# An antibody Fv against a helix-turn-helix protein

## The starting interface

The starting design was an antibody Fv set against a helix and the neighboring strands of its target, a helix-turn-helix type 11 domain-containing protein from Nitritalea halalkaliphila. Nothing was measured in the laboratory: all structures and binding outcomes were computed.

Target: MPMELFLQIERIKFLNQLLLQENTGPPEALAARLGISRSKLYAILEELRDIGLEIQYSRRRQTFYFQEGSRLQLEVHIRIIKKNRASA

Starting design: VH: QVQLVESGGVVVQPGGSLRLSCAASGFTFSSHEMHWVRQAPGKGLEWVSLIRGRSGIRHYSDSVKGRFTISRDNSKNSLYLQMNSLRTEDTALYYCAKMDMLNIPDHPDIAWGQGTLVTVSS VL: QSVLTQPPSASGTPGQRVTISCSGSSAKFGRRDVNWYQHLPGTAPKLLIYSDDERPSGVPDRFSGSKSGTSASLAISGLQSEDEADYYCAANYSTNRVVFGGGTKLTVL

Folding the sequences together gives this model.
């Protein structure tokens, strides 16, 4: 379970890095680099567009990119919060 | 072969309602963004609405928002446009279009139907 | 409002090169990918150019697209009588809207 969640977080971070660098490659190559199907990749991209990210594909440059300079900034903070035990 | 066939265009009175249909074939309908585009007599093309493939989220032009509802039935490979509170300015040829501007496939995946005519007049 | 502006008409003689412009009213449209459609009334619109300058399979190479700043251009070289049609540029206004230009009627003289 924790490994699966970590992989999903790292996948999105890696995708965002590739988008910012404009170095994703074409859809099949990007999907392979992310360890997902093309169908799953398209679903992720559609969801990102639905939250307002301006992602487009350039066939000439063979990359997805942020069209208007918008980007995803992902910060994940995980803290373990333990229940205090007063009798200890 | 991708085919899009619109139907349901008729003459209706102002204030009336009408539902347009678009039958799709030749592609995986459920994964593709679908659009309605219209052309009023003597006018250019005007985008009306879209519905996403996977999320099903819908968007509308300001001219139809609140009056028109786009929907899809993926089990029937069908796209719909419910048009309410029709006005004379809604008179147009209505096209169904597979028009995903993200260009997810290796080549453009854009196709249009032949249109269905809606006439709103008394 | 952001509107794509095209000349309402253009003309040329067979063999000539004709260009059709498409201008956005804001810098936001200047960075949008532009498609071009050919439309013969009574038929479905056809995609001529996508992503500013890419040509789909089956579109003759005498059609070309370009974009500079907030202006996009469709060029038709070696003009032929069958090129007489309406031409529209289109762009995503945002991820949630598509905008068409007003259209250009091309007449081949």
């Amino acid at each position: 379970m924790p490994m699966e969640l970590f992989l999903q977080i790292e996948r999105i971070k890696f995708l965002n890095q590739l988008l910012l660098q404009e170095n994703t490659g074409p859809p099949e190559a990007l999907a392979a680099r992310l360890g997902i199907s093309r169908s799953k990749l398209y679903a992720i991209l559609e969801e990102l567009r639905d939250i307002g990210l301006e992602i487009q594909y350039s066939r000439r440059r063979q990359t997805f990119y942020f069209q208007e300079g918008s980007r995803l900034q992902l910060e994940v903070h995980i803290r373990i919060i333990k229940k205090n035990r007063a009798s200890a | 072969q991708v085919q899009l066939v619109e139907s349901g265009g008729v003459v209706v009175q102002p204030g009336g309602s009408l539902r347009l249909s678009c039958a799709a074939s030749g592609f995986t309908f459920s994964s593709h963004e679908m659009h309605w585009v219209r052309q009023a007599p003597g006018k250019g093309l005007e985008w009306v609405s879209l519905i996403r493939g996977r999320s099903g989220i819908r968007h509308y032009s300001d001219s139809v928002k609140g009056r028109f509802t786009i929907s899809r039935d993926n089990s029937k490979n069908s796209l719909y446009l419910q048009m309410n509170s029709l006005r004379t300015e809604d008179t147009a040829l209505y096209y169904c279009a597979k028009m995903d501007m993200l260009n997810i496939p290796d080549h453009p995946d854009i196709a249009w139907g032949q249109g269905t005519l809606v006439t709103v007049s008394s | 409002q952001s509107v794509l502006t095209q000349p309402p008409s253009a003309s040329g003689t067979p063999g000539q090169r004709v260009t059709i412009s498409c201008s956005g009213s804001s810098a936001k449209f200047g960075r949008r990918d532009v498609n071009w459609y050919q439309h013969l009334p009574g038929t479905a619109p056809k995609l001529l150019i996508y992503s500013d300058d890419e040509r789909p399979s089956g579109v003759p190479d005498r059609f070309s697209g370009s974009k500079s700043g907030t202006s996009a251009s469709l060029a038709i070289s070696g003009l032929q009588s069958e090129d007489e049609a309406d031409y529209y540029c289109a762009a995503n206004y945002s991820t949630n809207r598509v905008v068409f230009g007003g259209g250009t009627k091309l007449t081949v003289l």

Numbering runs sequentially along each chain, without an antibody scheme. Binder residues are marked heavy or light, and all others belong to the target.

CDR-H2 lay along the helix from Ser39 to Asp50, where heavy Arg52 formed a salt bridge with Asp50. CDR-H3 reached Tyr42, Arg49, Gln56 and Arg59, and light Arg32 paired with Glu54 and Glu68. Each trial was made on the best design so far, called the parent.

## CDR-H3 and its neighbors

Trial 1 combined heavy D100Q + light D33E. Heavy Asp100 had no stable contact, and light Asp33 grazed Gln56, Tyr57, Tyr65 and Gln67. Predicted affinity was essentially unchanged, so the parent stayed. Heavy Gln100 found no partner and light Glu33 only brushed the target, while small gains elsewhere may have offset light Arg32 losing Glu68.

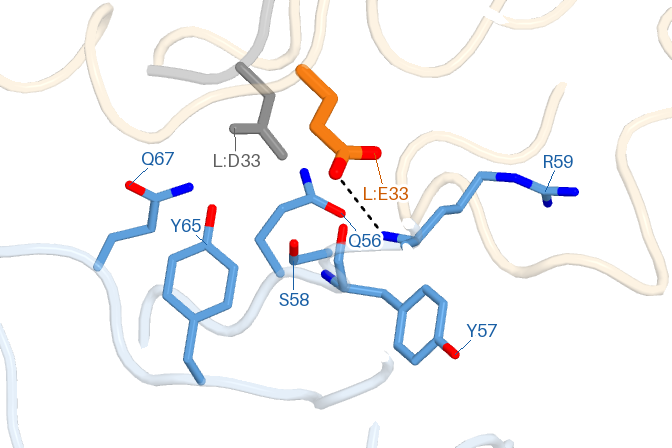
Light D33E near Gln56, Tyr57, Arg59 and Tyr65, with the old side chain gray, the new one orange and target residues blue. Throughout, dashed lines are the polar contacts of just the one model drawn; a bond that most other predictions lack is treated as absent in the text.

Trial 2 made heavy S55T + I104T. Heavy Ser55 had hydrogen-bonded to Glu46 and Asp50, and heavy Ile104 had rested against Tyr42. The variant was predicted to bind better and became the parent. Heavy Thr55 kept those bonds and added packing against Glu46 and Glu47. Heavy Thr104 settled among Pro27, Tyr42, Tyr57 and Phe64, hydrogen-bonding to Tyr42 and, through its backbone, to Arg59. Threonine's methyl and hydroxyl plausibly suited this aromatic patch with a polar rim, though either substitution could have supplied the gain.

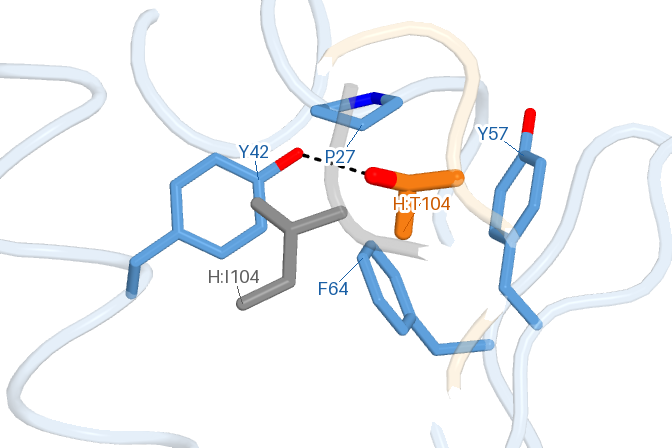
Heavy I104T beside Pro27, Tyr42, Tyr57 and Phe64.

Trial 3 tested heavy T104I + H107Y + light T95S. Heavy Thr104 filled the aromatic patch, heavy His107 leaned on Tyr42, and light Thr95 skimmed Gly52 and Glu54. Predicted affinity fell. Heavy Ile104 touched only Pro27 and Tyr42, without hydrogen bonds, and heavy Tyr107 held no lasting contact. These losses apparently outweighed new bonds from light Ser95 to the backbone of Arg49 and Leu53.

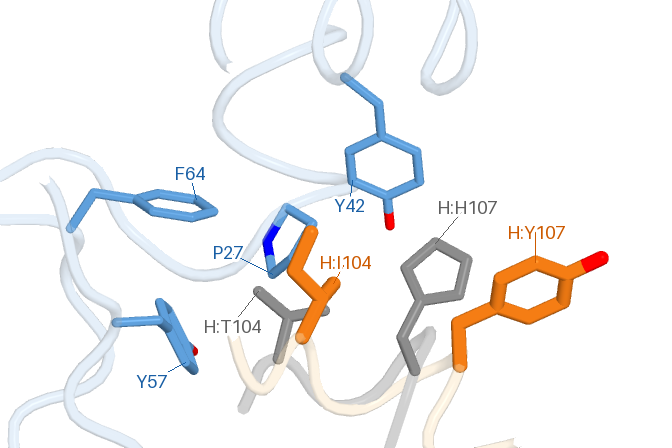
Heavy T104I + H107Y with Pro27, Tyr42, Tyr57 and Phe64.

In trial 4, heavy T104D + light R32K replaced the threonine in the patch and the arginine paired with Glu54 and Glu68. The result was a poorer predicted binder. Light Lys32 preserved the salt bridges, and heavy Asp104 kept the hydrogen bonds but lost Pro27. Placing a carboxylate among aromatic rings may have been costly.

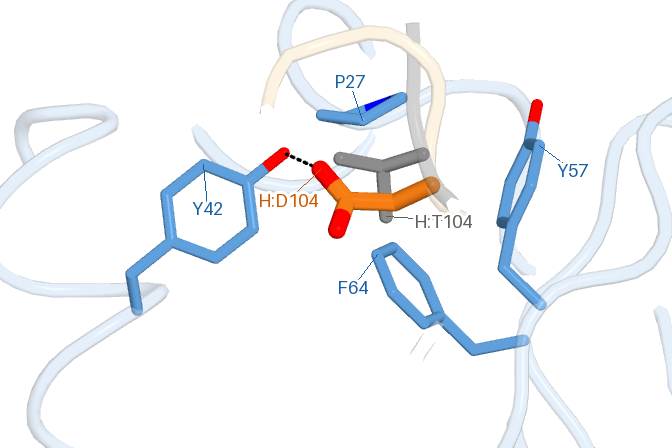
Heavy T104D with Pro27, Tyr42, Tyr57 and Phe64.

Trial 5 introduced heavy L102Y + N103W. Heavy Leu102 had lain against Gln56 and Phe64, and the backbone of heavy Asn103 had bonded to Arg59. This pair was predicted to be deleterious. The Fv could not be placed reliably, so contacts offered no explanation, though adjacent large rings may have crowded the loop.

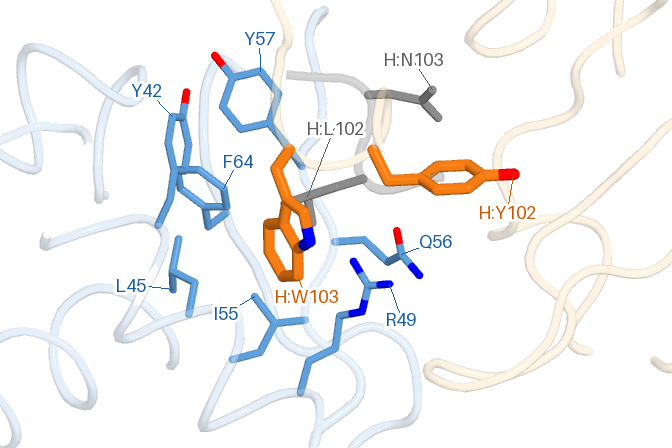
Heavy L102Y + N103W near Tyr42, Arg49, Gln56 and Phe64.

## The helix face and the adjoining strand

Trial 6 carried heavy R54Y + I57K. Heavy Arg54 had lain over Tyr42 and Ala43 and formed a salt bridge with Glu46, while heavy Ile57 touched Asp50. Predicted affinity rose, and both substitutions were carried forward. Heavy Tyr54 covered Ser39, Tyr42, Ala43 and Glu46, keeping the backbone bond to Glu46, and heavy Gly53 added another. A flat ring over small helix residues may have been worth more than the salt bridge. Heavy Lys57 formed no ion pair, but its charge may have complemented nearby Asp50.

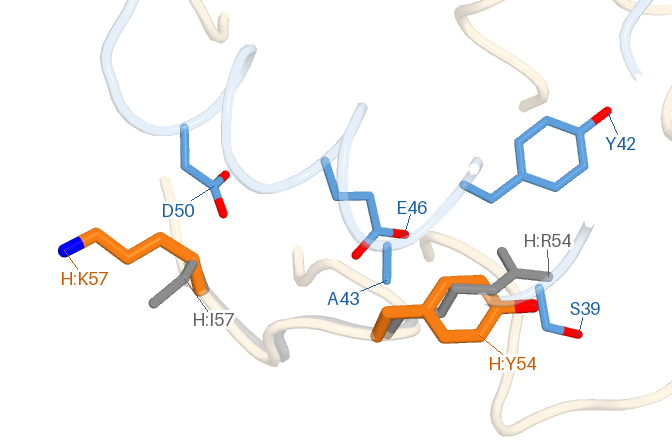
Heavy R54Y + I57K along Ser39, Tyr42, Ala43, Glu46 and Asp50.

Trial 7 made heavy L102I + P105A. Heavy Leu102 now contacted Arg49, Gln56 and Phe64, and heavy Pro105 sat against Pro27 and Tyr57. The design was predicted to bind much worse. Heavy Ala105 kept the proline's partners, but heavy Ile102 retained only Arg49, and the salt bridge from heavy Glu33 to Arg49 disappeared. Earlier branching of the side chain and loss of proline's rigidity probably reshaped the loop.

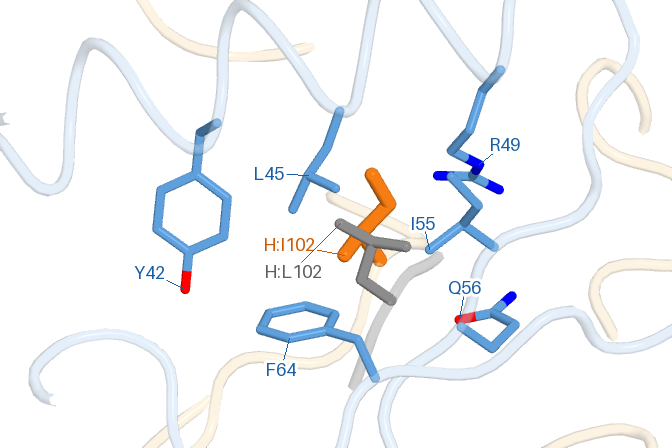
Heavy L102I near Tyr42, Arg49, Gln56 and Phe64.

Trial 8 joined heavy R58I + N103G + T104I. Heavy Arg58 had no regular partner, heavy Asn103 bonded to Arg59 through its backbone, and heavy Thr104 occupied the patch. Predicted affinity dropped sharply. Heavy Ile58 remained free, heavy Gly103 made only glancing contact, and heavy Ile104 reached Tyr42 alone. Bonds from other residues to Arg49, Asp50 and Gln56 also vanished, suggesting that the disturbance spread beyond the altered positions.

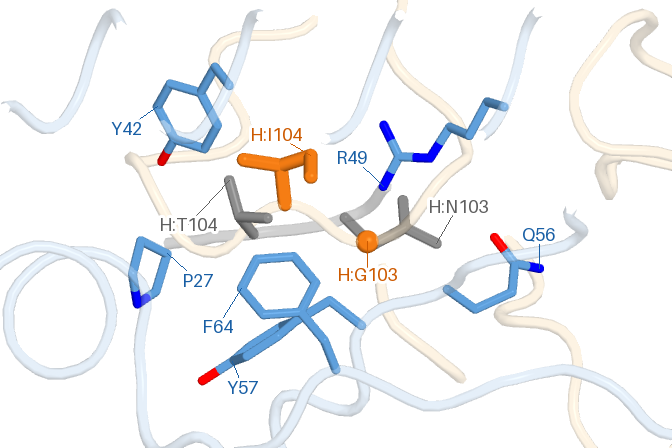
Heavy N103G + T104I with Pro27, Tyr42, Tyr57 and Phe64.

Trial 9 paired heavy L102I + light T95I, replacing the leucine against Arg49, Gln56 and Phe64 and a threonine against Gly52. The combination was predicted to be harmful. Yet heavy Ile102 kept its partners and added Tyr57, and light Ile95 spread over Arg49, Gly52, Leu53 and Glu54. Apart from light Asp33 leaving Gln56, the contacts did not explain the decline.

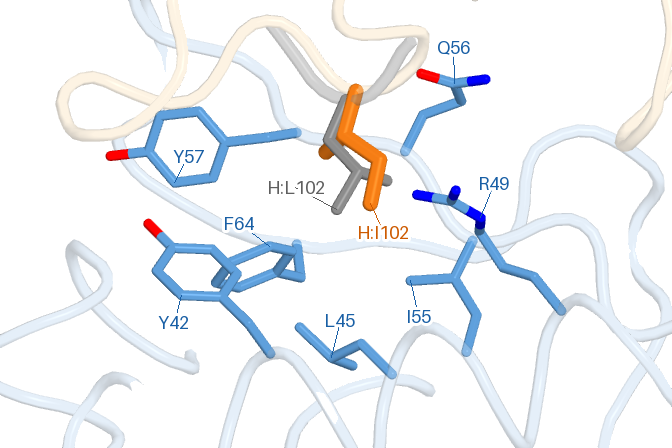
Heavy L102I among Arg49, Gln56, Tyr57 and Phe64.

Trial 10 tested heavy R52H + Y54K + light R32Y. The arginines had formed salt bridges, heavy Arg52 with Asp50 and light Arg32 with Glu54 and Glu68, and heavy Tyr54 had covered the helix. This was a far poorer predicted binder, with no dependable binding geometry. Removing charged anchors and the ring together may have left too little to orient the Fv.

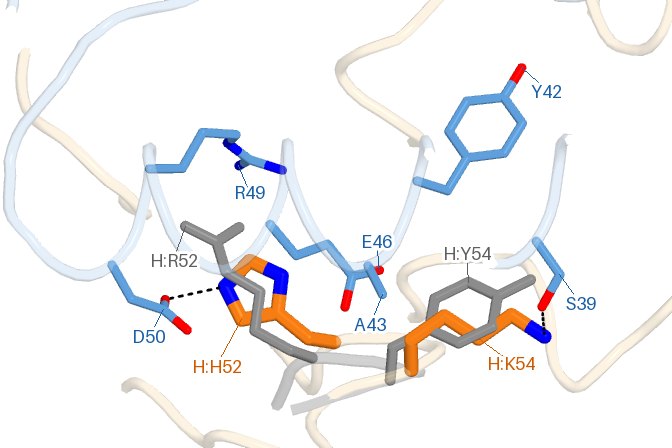
Heavy R52H + Y54K near Tyr42, Glu46, Arg49 and Asp50.

In trial 11, heavy Y54W + L102P changed the ring on the helix and the leucine beside Gln56 and Phe64. Predicted affinity fell steeply, and the placement of the Fv was again uncertain. Proline may have distorted CDR-H3, or tryptophan may have been too bulky; the trial could not distinguish these.

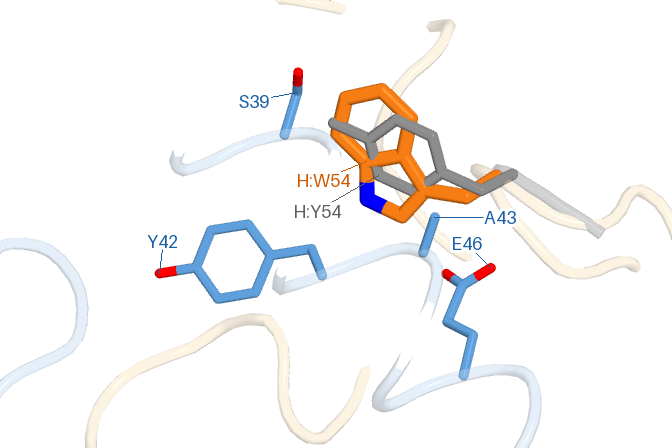
Heavy Y54W beside Ser39, Tyr42, Ala43 and Glu46.

## The light chain and the heavy loops beside it

Trial 12 combined heavy D100G + H107L + light T95S. Heavy Asp100 lacked a persistent contact, heavy His107 touched Tyr42, and light Thr95 touched Gly52. The variant was predicted to bind worse. Light Ser95 again bonded to the backbone of Arg49 and Leu53, and heavy Gly100 made no stable contact. Heavy Leu107 traded Tyr42 for a backbone bond to Arg59, while heavy Met101, Asn103 and Thr104 each lost an interaction. A shift in CDR-H3 was the likely cost.

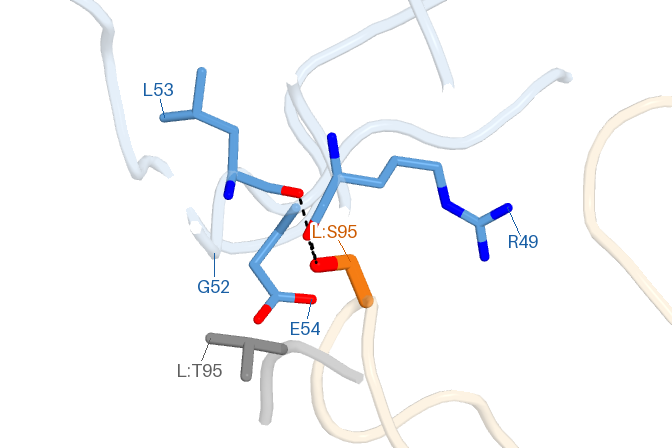
Light T95S with Arg49, Gly52, Leu53 and Glu54.

Trial 13 made heavy P108D + light D33H. Heavy Pro108 had only grazed Arg59, and light Asp33 had rested against Gln56. The pair was predicted to be beneficial and gave the new parent. Heavy Asp108 formed a salt bridge with Arg59, light His33 hydrogen-bonded to Tyr65 and the Tyr57 backbone, and the backbone of light Arg31 also engaged Tyr65. Both substitutions turned loose contacts into specific polar ones, which probably accounted for the gain.

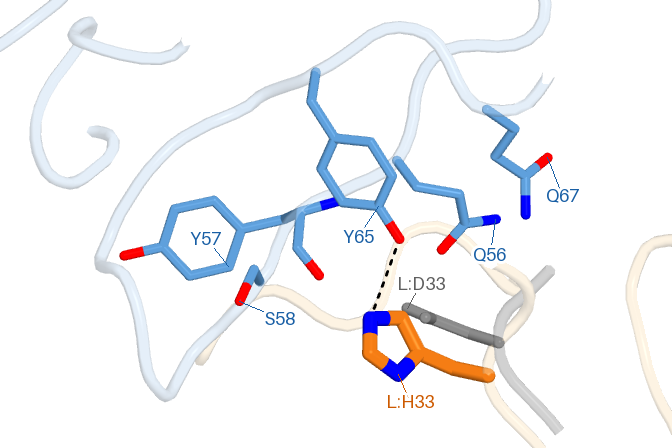
Light D33H near Gln56, Tyr57, Tyr65 and Gln67.

Trial 14 introduced heavy R52H + L102W. Heavy Arg52 paired with Asp50. Heavy Leu102 now nestled among Tyr42, Arg49, Ile55, Gln56 and Phe64, with a backbone-to-backbone bond to Tyr57. The design was predicted to bind far worse. Heavy His52 offered Asp50 only a hydrogen bond, although heavy Lys57 took up a salt bridge there. Heavy Trp102 reached Leu45 and Glu46 but lost Gln56 and the Tyr57 bond, and heavy Asp100 lost a salt bridge it had acquired with Arg49. The larger ring may have pried the loop from the strand.

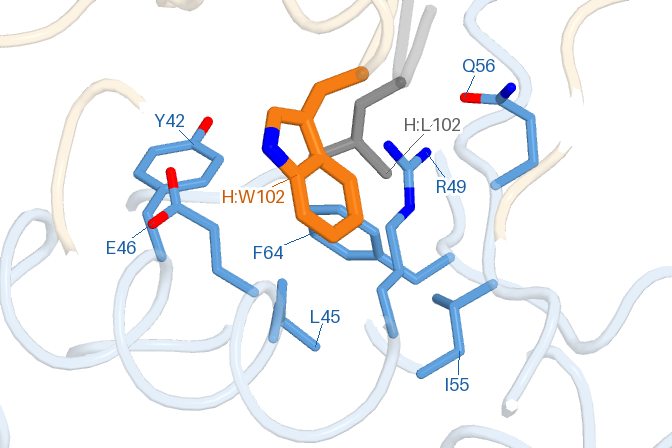
Heavy L102W among Tyr42, Leu45, Arg49, Ile55 and Phe64.

Trial 15 made light R32G + N92P + T95S. Light Arg32 engaged Glu54, Gln67 and Glu68, light Asn92 skimmed Gln56 and Gln67, and light Thr95 touched Gly52 and bonded to Glu54. Predicted affinity rose, and the variant replaced the parent. Light Gly32 and Pro92 made little contact, but light Lys28 took over the Glu54 salt bridge, light Arg31 bonded to the Gln67 backbone, and light Ser95 bonded to the Arg49 backbone. Glycine may have let CDR-L1 rearrange. Having also appeared in two poorer predicted binders, the serine could not be credited alone.

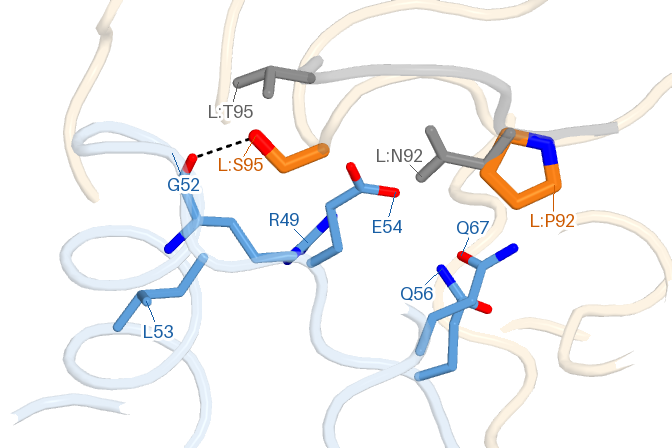
Light N92P + T95S with Arg49, Gly52, Glu54, Gln56 and Gln67.

## The whole interface

The trial 15 design was the best overall and was predicted to bind far better than the start, with a confidently modelled interface. It carried heavy R54Y + S55T + I57K + I104T + P108D and light R32G + D33H + N92P + T95S.

Final design: VH: QVQLVESGGVVVQPGGSLRLSCAASGFTFSSHEMHWVRQAPGKGLEWVSLIRGYTGKRHYSDSVKGRFTISRDNSKNSLYLQMNSLRTEDTALYYCAKMDMLNTPDHDDIAWGQGTLVTVSS VL: QSVLTQPPSASGTPGQRVTISCSGSSAKFGRGHVNWYQHLPGTAPKLLIYSDDERPSGVPDRFSGSKSGTSASLAISGLQSEDEADYYCAAPYSSNRVVFGGGTKLTVL

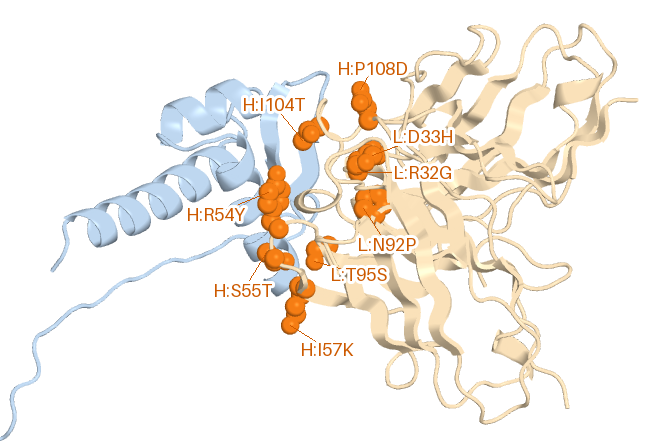
The final complex, with the target pale blue, the binder pale orange and side chains differing from the start as orange spheres.

Because substitutions always came in groups, the preferences at individual positions remained inferences. On the helix, the predictions favored tyrosine at heavy 54 over Ser39 and Ala43, with heavy Arg52, Thr55 and Lys57 around acidic Glu46 and Asp50. In the center, they favored leucine at heavy 102 beside Phe64 and a small, uncharged hydroxyl side chain, threonine, at heavy 104 in the aromatic patch, flanked by heavy Asn103, Pro105 and His107.

Elsewhere they favored complementary charges: heavy Glu33 and Asp100 for Arg49, heavy Asp106 for Arg38, heavy Asp108 for Arg59, and a basic CDR-L1 residue, finally light Lys28, for Glu54 and Glu68. Light His33 and Ser95 supplied hydrogen bonds along the strand and the end of the helix. The predictions disfavored designs with histidine at heavy 52, isoleucine or aspartate at heavy 104, or a ring, proline or isoleucine at heavy 102, even when the new side chain touched more of the target.